# Mutating a nanobody against a response regulatory domain

The starting design is a nanobody that sits on a helical patch and the neighbouring loops of a response regulatory domain-containing protein from the Parcubacteria group. All structures and binding outcomes here are computed, and none has been tested experimentally.

Target sequence: MIPRPRVLVVDDYALIRDLIVEVLDFCDVTALPHGDEACASVQQVPFDLLIVDFPLRGNAGFELVDAVRAAGYAMPIVAISVRMETLHPQLDELKIPRGQRFVKPFTPGLSGIEGCVTTLLANRPAHVA

Starting nanobody: QVQLQESGGGLVQAGGSLRLSCAASGNTDNIDIMGWYRQAPGKEREFVAAISWEGNTLYADSVKGRFTISRDNAKNTVYLQMNSLKPEDTAVYYCASDQTTYWGQGTQVTVSS

The two are predicted to dock like this:
């Protein structure tokens, strides 16, 4: 059997975590509220994709991405935020592509982020089972 | 540090309307998203609607076109206008925000045929 893709979602708002878990029902989704838990989880689990809220409390979203990149992890990162327009320059510095940035709560529906995630997962190297 | 108070529930006939309110108090400056969940007896809690401080909205498919969420930022209050109510909308409705981690008592909506 080929294991389901592993996705980590980090957002301190349960509604957002719930919506993403529901729409990505074809993935093994881990949903965490805080950046420190997310950082620990990334070091223990080989995630295929991260979905990260920016900025999270205390800029923890930026800190998580910095830590993931400094550790040499290469999985794609999808950015979500209520305030995306003001974050584009900072996300440019993190090299998160514009097509991987989504405004919460995903008006008019979740098909955009679902499609983005599906495409990114289809392009990844096969994950060892 | 943020308190949410739901109101506006009640008994209404099918096809009728109700307006729910959720007032936020306390340290409200950091609230970015507010929304509504509901839970019918014997069922899991389900998402209903959400609105960001900028006014971006999302609705569950089951309520699109019938429910409208709106926000009065000056009052730190979110409203859920529920039109064309059906018996399957019967549930306890809970307000939530990105700054709260607990559920209050909610407000009961009962739609009779």
């Amino acid at each position: 059997m080929i294991p389901r893709p592993r996705v980590l979602v980090v957002d301190d708002y349960a509604l957002i975590r719930d919506l993403i878990v529901e729409v990505l029902d074809f993935c093994d989704v881990t949903a965490l509220p805080h950046g420190d838990e997310a950082c620990a989880s990334v070091q223990q689990v080989p995630f295929d994709l991260l979905i990260v809220d920016f900025p999270l409390r205390g800029n923890a979203g930026f800190e998580l991405v910095d830590a993931v990149r400094a550790a040499g992890y290469a999985m794609p990162i999808v950015a979500i935020s209520v305030r995306m327009e003001t974050l584009h320059p900072q996300l440019d510095e993190l090299k998160i592509p514009r097509g991987q940035r989504f405004v919460k709560p995903f008006t008019p529906g979740l098909s955009g982020i679902e499609g983005c995630v599906t495409t990114l997962l289809a392009n990844r190297p096969a994950h060892v089972a | 540090q943020v308190q949410l108070q739901e109101s506006g529930g009640g008994l209404v006939q099918a096809g009728g309307s109700l307006r729910l309110s959720c007032a936020a108090s306390g340290n409200t400056d950091n609230i970015d998203i507010m929304g509504w969940y509901r839970q019918a007896p014997g069922k899991e809690r389900e998402f209903v609607a959400a609105i960001s401080w900028e006014g971006n909205t999302l609705y569950a498919d089951s309520v699109k076109g019938r429910f409208t969420i709106s926000r009065d930022n000056a009052k730190n209050t979110v409203y859920l206008q529920m039109n064309s109510l059906k018996p399957e909308d019967t549930a306890v409705y809970y307000c939530a925000s990105d700054q709260t981690t607990y559920w209050g008592q909610g407000t009961q909506v009962t739609v009779s045929s």

Numbering runs sequentially along each chain, without an antibody scheme. In CDR1, Asp32 forms a salt bridge with target Arg83, and Ile33 packs against target Tyr13 and Val82. Framework residues Tyr37 and Phe47 cover target Leu15, while CDR2 lies along the target loop around Pro105. In CDR3, Asp98 rests on target Tyr13.

Each step mutates the parent sequence, meaning the best nanobody so far. Residues are the nanobody's unless marked as the target's.

## Step 1: Asn56His

Q: Asn56 in CDR2 grazes target Val103, Lys104, Pro105 and Thr107. Does histidine tend to improve or spoil predicted binding?

A: It spoils it badly, leaving no reliable pose. The ring may be too bulky beside this loop.

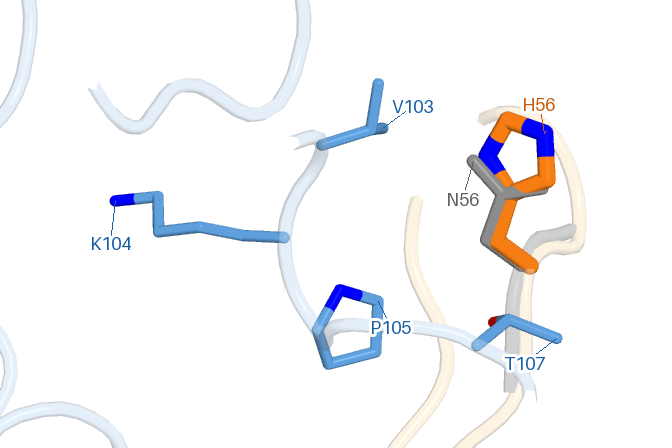
Asn56His overlaid on the parent pose near target Lys104 and Thr107, with the old side chain gray, the new one orange and target residues blue. The close-ups each come from a single predicted structure, whose polar contacts are dashed; some don't hold up in repeat predictions, and the text doesn't count them.

## Step 2: Asn56Gln

Q: Glutamine lengthens the same lightly touching side chain. Is Asn56Gln predicted to at least match the parent sequence?

A: No, it falls far short, and its placement is uncertain. The amide survives, which suggests that length matters here.

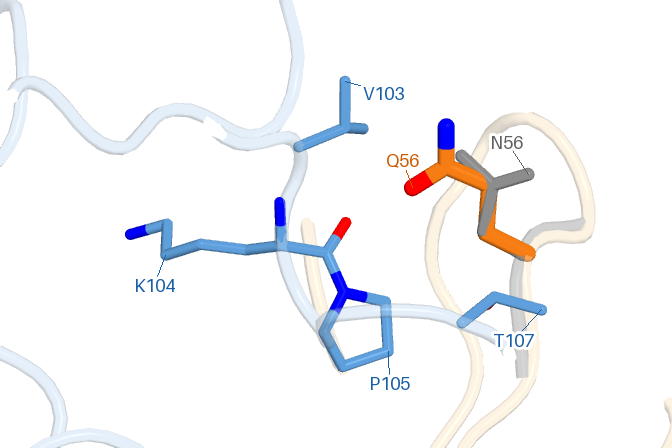
Asn56Gln overlaid on the parent pose near target Val103, Lys104, Pro105 and Thr107.

## Step 3: Ile33Val

Q: Ile33 packs against target Tyr13 and Val82. Does valine make a better or worse predicted binder?

A: A much worse one, with no dependable pose. Losing a methyl group probably leaves this hydrophobic patch underfilled.

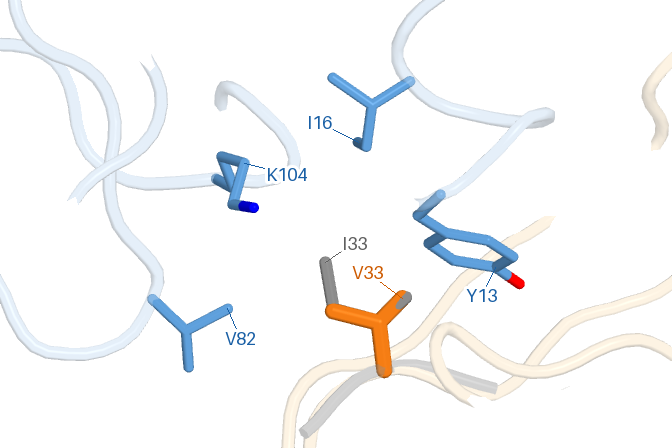
Ile33Val overlaid on the parent pose among target Tyr13, Ile16, Val82 and Lys104.

## Step 4: Ser52Gly

Q: Ser52 brushes target Val82, Lys104 and Pro105. How would glycine change the modelled interaction?

A: It would weaken it greatly, and no clear binding arrangement emerges. Glycine may make CDR2 too flexible.

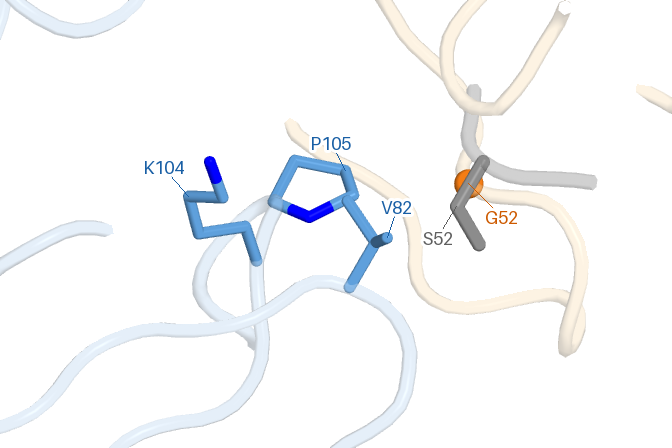
Ser52Gly beside target Val82, Lys104 and Pro105.

## Step 5: Ser52Pro + Glu54Asn + Asp98Glu

Q: Ser52 and Glu54 both skim target Val82, and Asp98 rests on target Tyr13. Do these mutations improve or spoil predicted binding?

A: They spoil it severely, and the pose becomes uncertain. Proline could distort CDR2, but any of the three may be responsible.

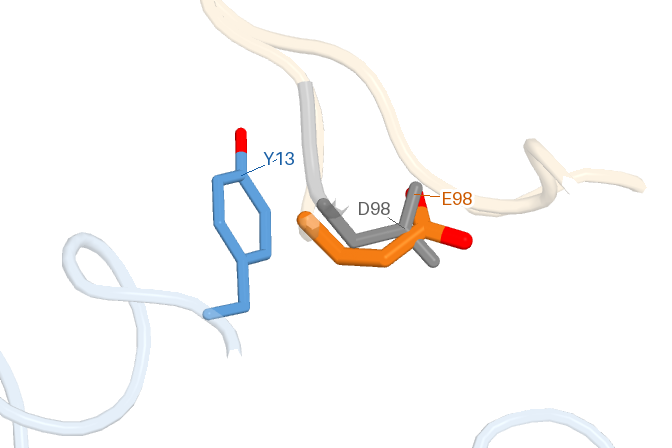
Asp98Glu overlaid on the parent pose beside target Tyr13.

## Step 6: Asp32His + Trp53Val + Gln99Asn

Q: Asp32 pairs with target Arg83, Trp53 leans on that arginine, and Gln99 grazes target Arg57. Is this variant expected to hold the parent's level?

A: No, it falls far below, without a trustworthy pose. A charge and a large ring disappear alongside the CDR3 change, so the cause is unresolved.

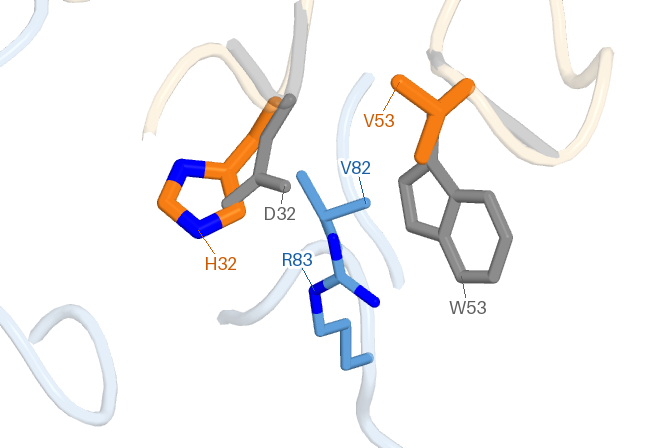
Asp32His and Trp53Val overlaid on the parent pose near target Val82 and Arg83.

## Step 7: Gln99Ile

Q: Gln99 only just reaches target Arg57. Does isoleucine give a better or worse predicted binder?

A: A far worse one, which cannot be placed reliably. A branched hydrocarbon probably suits this charged neighbourhood poorly.

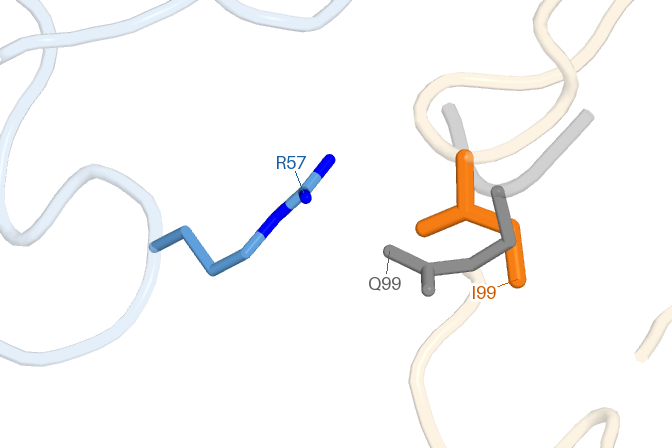
Gln99Ile near target Arg57.

## Step 8: Thr57Ser

Q: The nanobody's Thr57 makes a backbone hydrogen bond to target Thr107. How would serine change the modelled interaction?

A: It likely wouldn't, and the parent sequence stays. The bond persists, so threonine's methyl group seems dispensable.

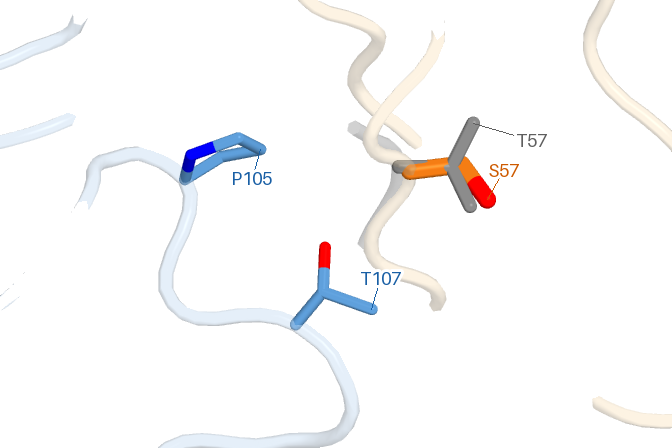
Thr57Ser beside target Pro105 and Thr107.

## Step 9: Gln99Trp

Q: Gln99 has only its faint contact with target Arg57. Does tryptophan improve or spoil predicted binding?

A: It spoils it heavily, and no convincing pose remains. As with isoleucine, a largely hydrophobic side chain seems ill suited here.

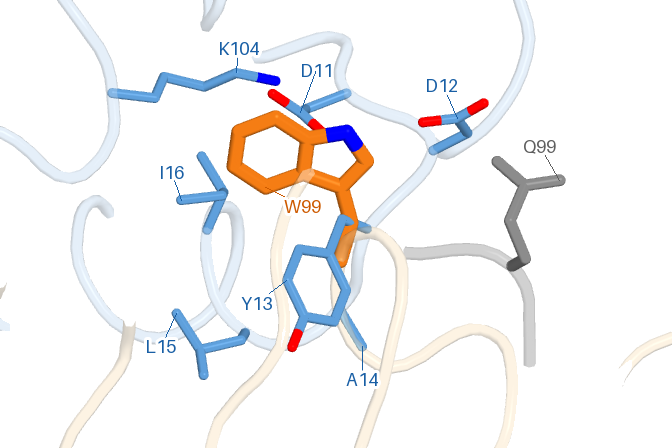
Gln99Trp overlaid on the parent pose near target Asp12, Tyr13 and Ala14.

## Step 10: Asn56Asp

Q: Asn56 lightly touches the target around Lys104. Is aspartate predicted to do at least as well?

A: No, it does far worse, with its position unresolved. Aspartate matches asparagine in size, so this site may need a neutral amide as well as a short side chain.

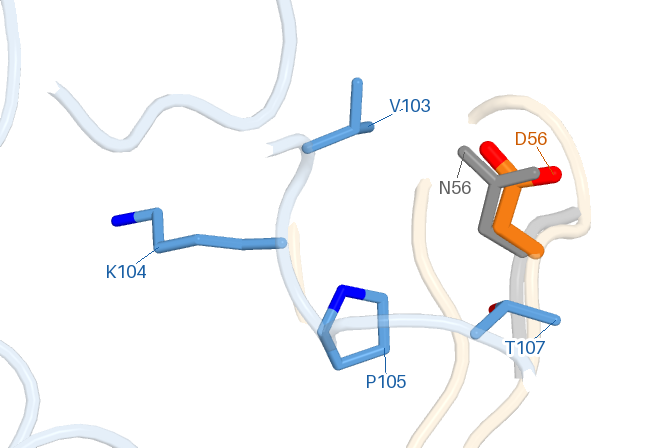
Asn56Asp overlaid on the parent pose near target Val103, Lys104, Pro105 and Thr107.

## Step 11: Thr101Asp

Q: Thr101 in CDR3 has no lasting contact with the target. Does aspartate make a better or worse predicted binder?

A: A worse one, lacking a dependable pose. The contacts do not explain why.

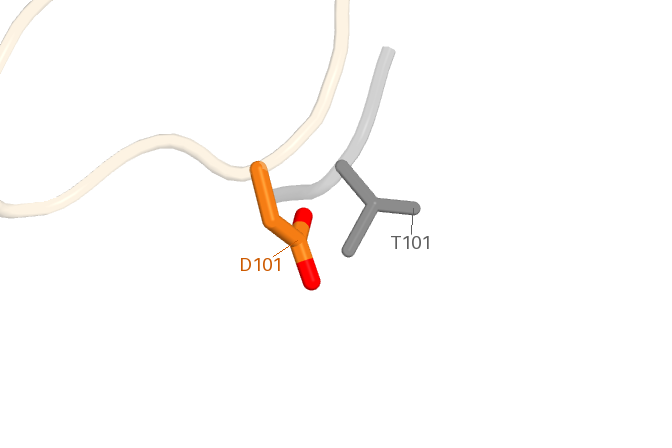
Thr101Asp, with no target residue close enough to draw.

## Step 12: Asp32Glu

Q: Asp32 packs on target Val82 and forms a salt bridge with target Arg83. How would glutamate change the modelled interaction?

A: It would strengthen it, and this variant becomes the parent sequence. Glu32 still packs on target Val82 but loses the salt bridge, so the contacts leave the gain unexplained.

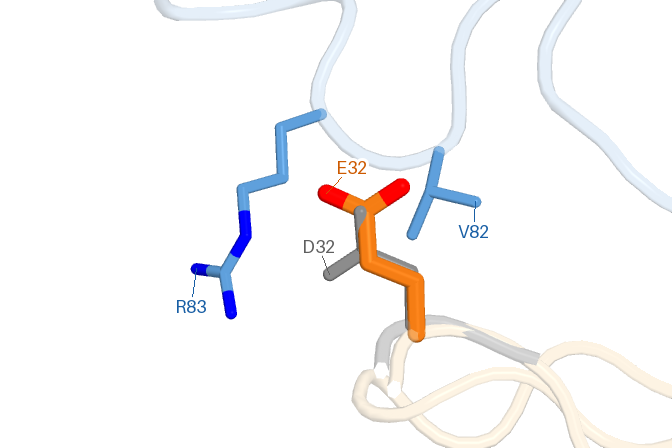
Asp32Glu beside target Val82 and Arg83.

## Step 13: Gly35Ile + Ser52Tyr + Leu58Ile

Q: Gly35 has no steady contact, Ser52 brushes target Val82, Lys104 and Pro105, and Leu58 packs on target Leu19, Pro105 and Gly109. Do these mutations improve or spoil predicted binding?

A: They spoil it badly, leaving the pose in doubt. Enlarging two small residues may crowd the interface, though the reshaped side chain at 58 could also matter.

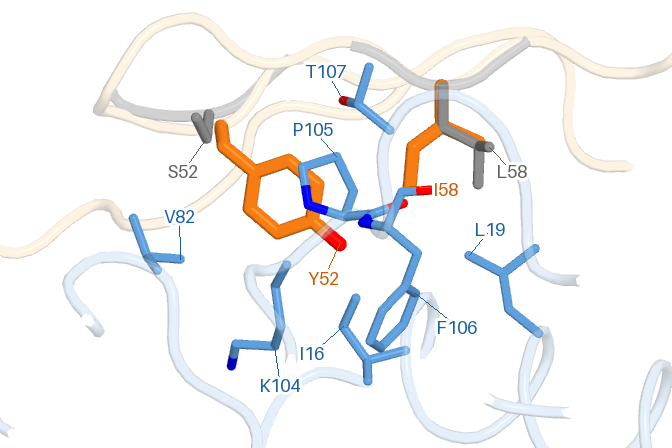
Leu58Ile and Ser52Tyr overlaid on the parent pose near target Leu19, Val82 and Pro105.

## Step 14: Trp53Val

Q: In the current parent, Trp53 only grazes target Arg83. Is valine expected to do at least as well?

A: Yes, it does better and is carried forward. Val53 skims target Val82 and Arg83, and Glu54 now packs against both, perhaps using space the ring has freed. Ile33 loses contact with target Lys104, and Phe47 with target Leu19. The same mutation appeared in step 6, so a poor combination can hide a useful change.

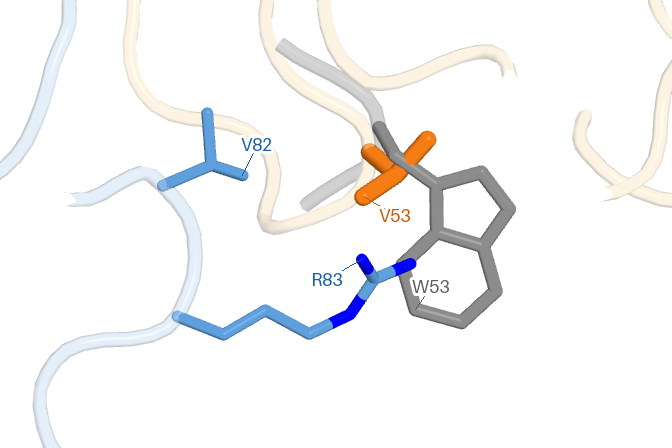
Trp53Val beside target Val82 and Arg83.

## Step 15: Thr100Ser

Q: Thr100 makes no steady target contact. Does serine give a better or worse predicted binder?

A: Neither; it stays comparable, and the parent is kept. Ser100 also stays clear of the target, which probably explains the tolerance, although Glu54 stops packing on target Val82.

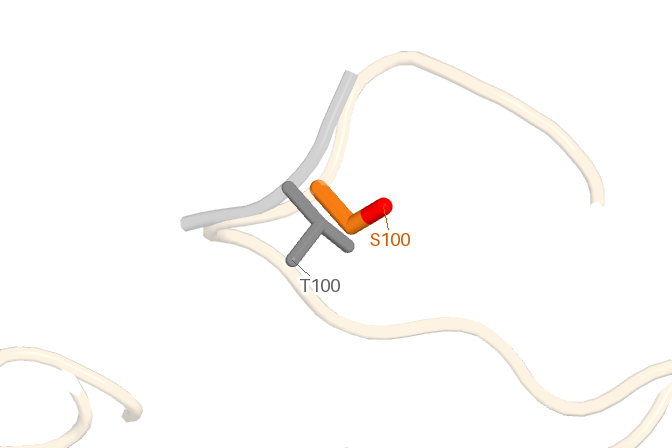
Thr100Ser, with no target residue near enough to show.

## Step 16: Asn30Gly + Glu54Asp + Asn56Gln

Q: Asn30 has no steady contact, Glu54 packs on target Val82 and Arg83 and pairs with that arginine, and Asn56 grazes the target around Pro105. How would these mutations change the modelled interaction?

A: They would weaken it greatly. Gly30 remains out of contact, and Asp54 keeps the salt bridge but loses the packing. Gln56 packs on and hydrogen-bonds to target Thr107, while Phe47 gains target Leu19 and Leu58 gains target Leu110. New contacts evidently do not guarantee improvement. Step 2 makes Gln56 a suspect, but it is not isolated here.

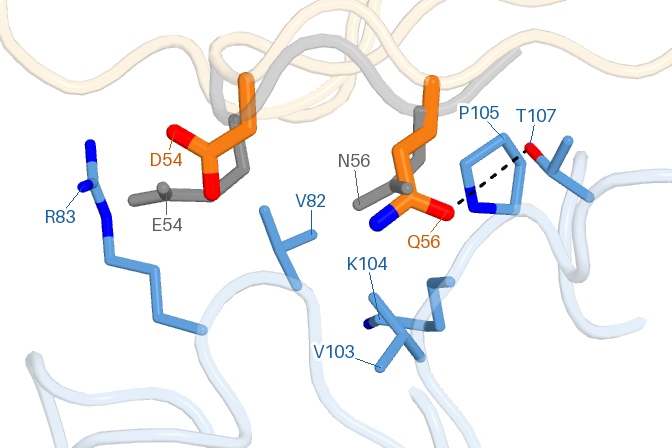
Asn56Gln and Glu54Asp near target Val82, Arg83, Pro105 and Thr107.

## Step 17: Glu32Asp + Ser97Phe + Gln99Glu

Q: Glu32 packs on target Val82, Ser97 brushes target Tyr13, and Gln99 now has no steady contact. Do these mutations improve or spoil predicted binding?

A: They improve it, giving a new parent sequence. Asp32 regains its salt bridge with target Arg83 and adds packing and a backbone hydrogen bond with target Tyr13, which Phe97 only grazes. Glu99 forms a salt bridge with target Arg57. It also packs on target Asp12 despite their like charges, and their backbones hydrogen-bond.

Elsewhere, Tyr37 hydrogen-bonds to target Asp18, Ile33 and Phe47 recover the contacts lost in step 14, and Glu54 slips off target Val82. Charge pairing plausibly helps, but no single mutation can take the credit.

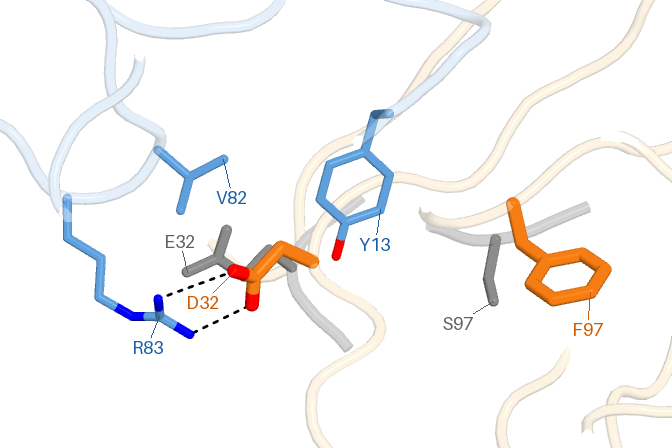
Glu32Asp and Ser97Phe near target Tyr13, Val82 and Arg83.

## Step 18: Ile31Arg + Leu58Arg + Phe97Met

Q: Ile31 and Phe97 skim target Tyr13, while Leu58 packs on target Leu19, Pro105, Gly109 and Leu110. Is this variant predicted to match the parent?

A: No, it falls far short, with no reliable pose. Placing a charge in the hydrophobic patch around Leu58 is a plausible cause, though the other mutations may contribute.

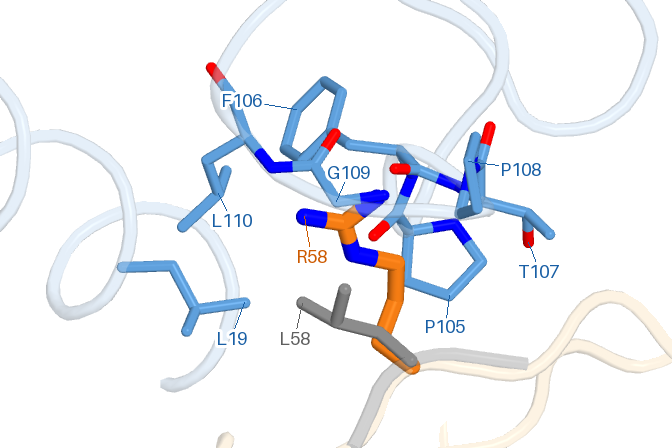
Leu58Arg overlaid on the parent pose among target Leu19, Pro105, Gly109 and Leu110.

## The resulting design

The best design comes from step 17 and differs from the start by Trp53Val + Ser97Phe + Gln99Glu. Its predicted binding is far better, and its interface is modelled with confidence.

Final nanobody: QVQLQESGGGLVQAGGSLRLSCAASGNTDNIDIMGWYRQAPGKEREFVAAISVEGNTLYADSVKGRFTISRDNAKNTVYLQMNSLKPEDTAVYYCAFDETTYWGQGTQVTVSS

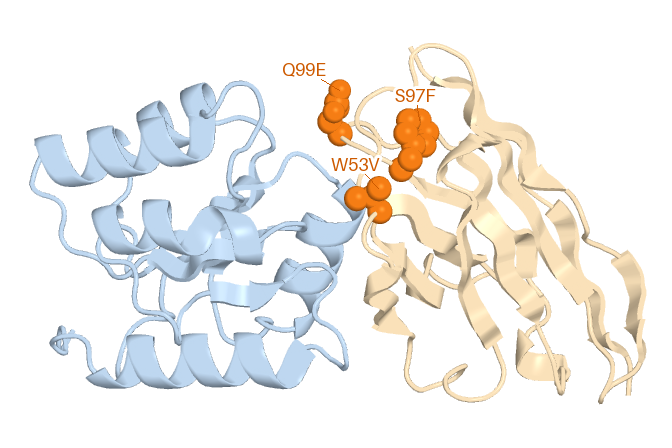
The whole final complex, with the target pale blue, the nanobody pale orange and side chains that differ from the start as orange spheres.

## What this target wants

The predictions favor a hydrophobic centre. Ile33 packs on target Tyr13, Ile16, Val82 and Lys104; Tyr37, Phe47 and Ala50 cover target Leu15; and Leu58 lies against target Leu19, Pro105 and Leu110.

Around it, they favor acidic side chains facing the target's arginines: Asp32 and Glu54 at Arg83, and Glu99 at Arg57, although glutamate also serves at 32 without that pairing. Hydrogen bonds involving backbone atoms link Asn30 and Asp32 to target Tyr13, Asp98 to target Ala14, Glu99 to target Asp12, Thr57 to target Thr107, and Lys64 to target Pro108.

They also favor keeping Ser52 and Asn56, light as their contacts are, and prefer valine to tryptophan at 53. Serine is tolerated at 57 and 100. The changes to avoid are shortening Ile33, placing hydrophobic residues at 99, putting aspartate at 101 and, less certainly, replacing Leu58.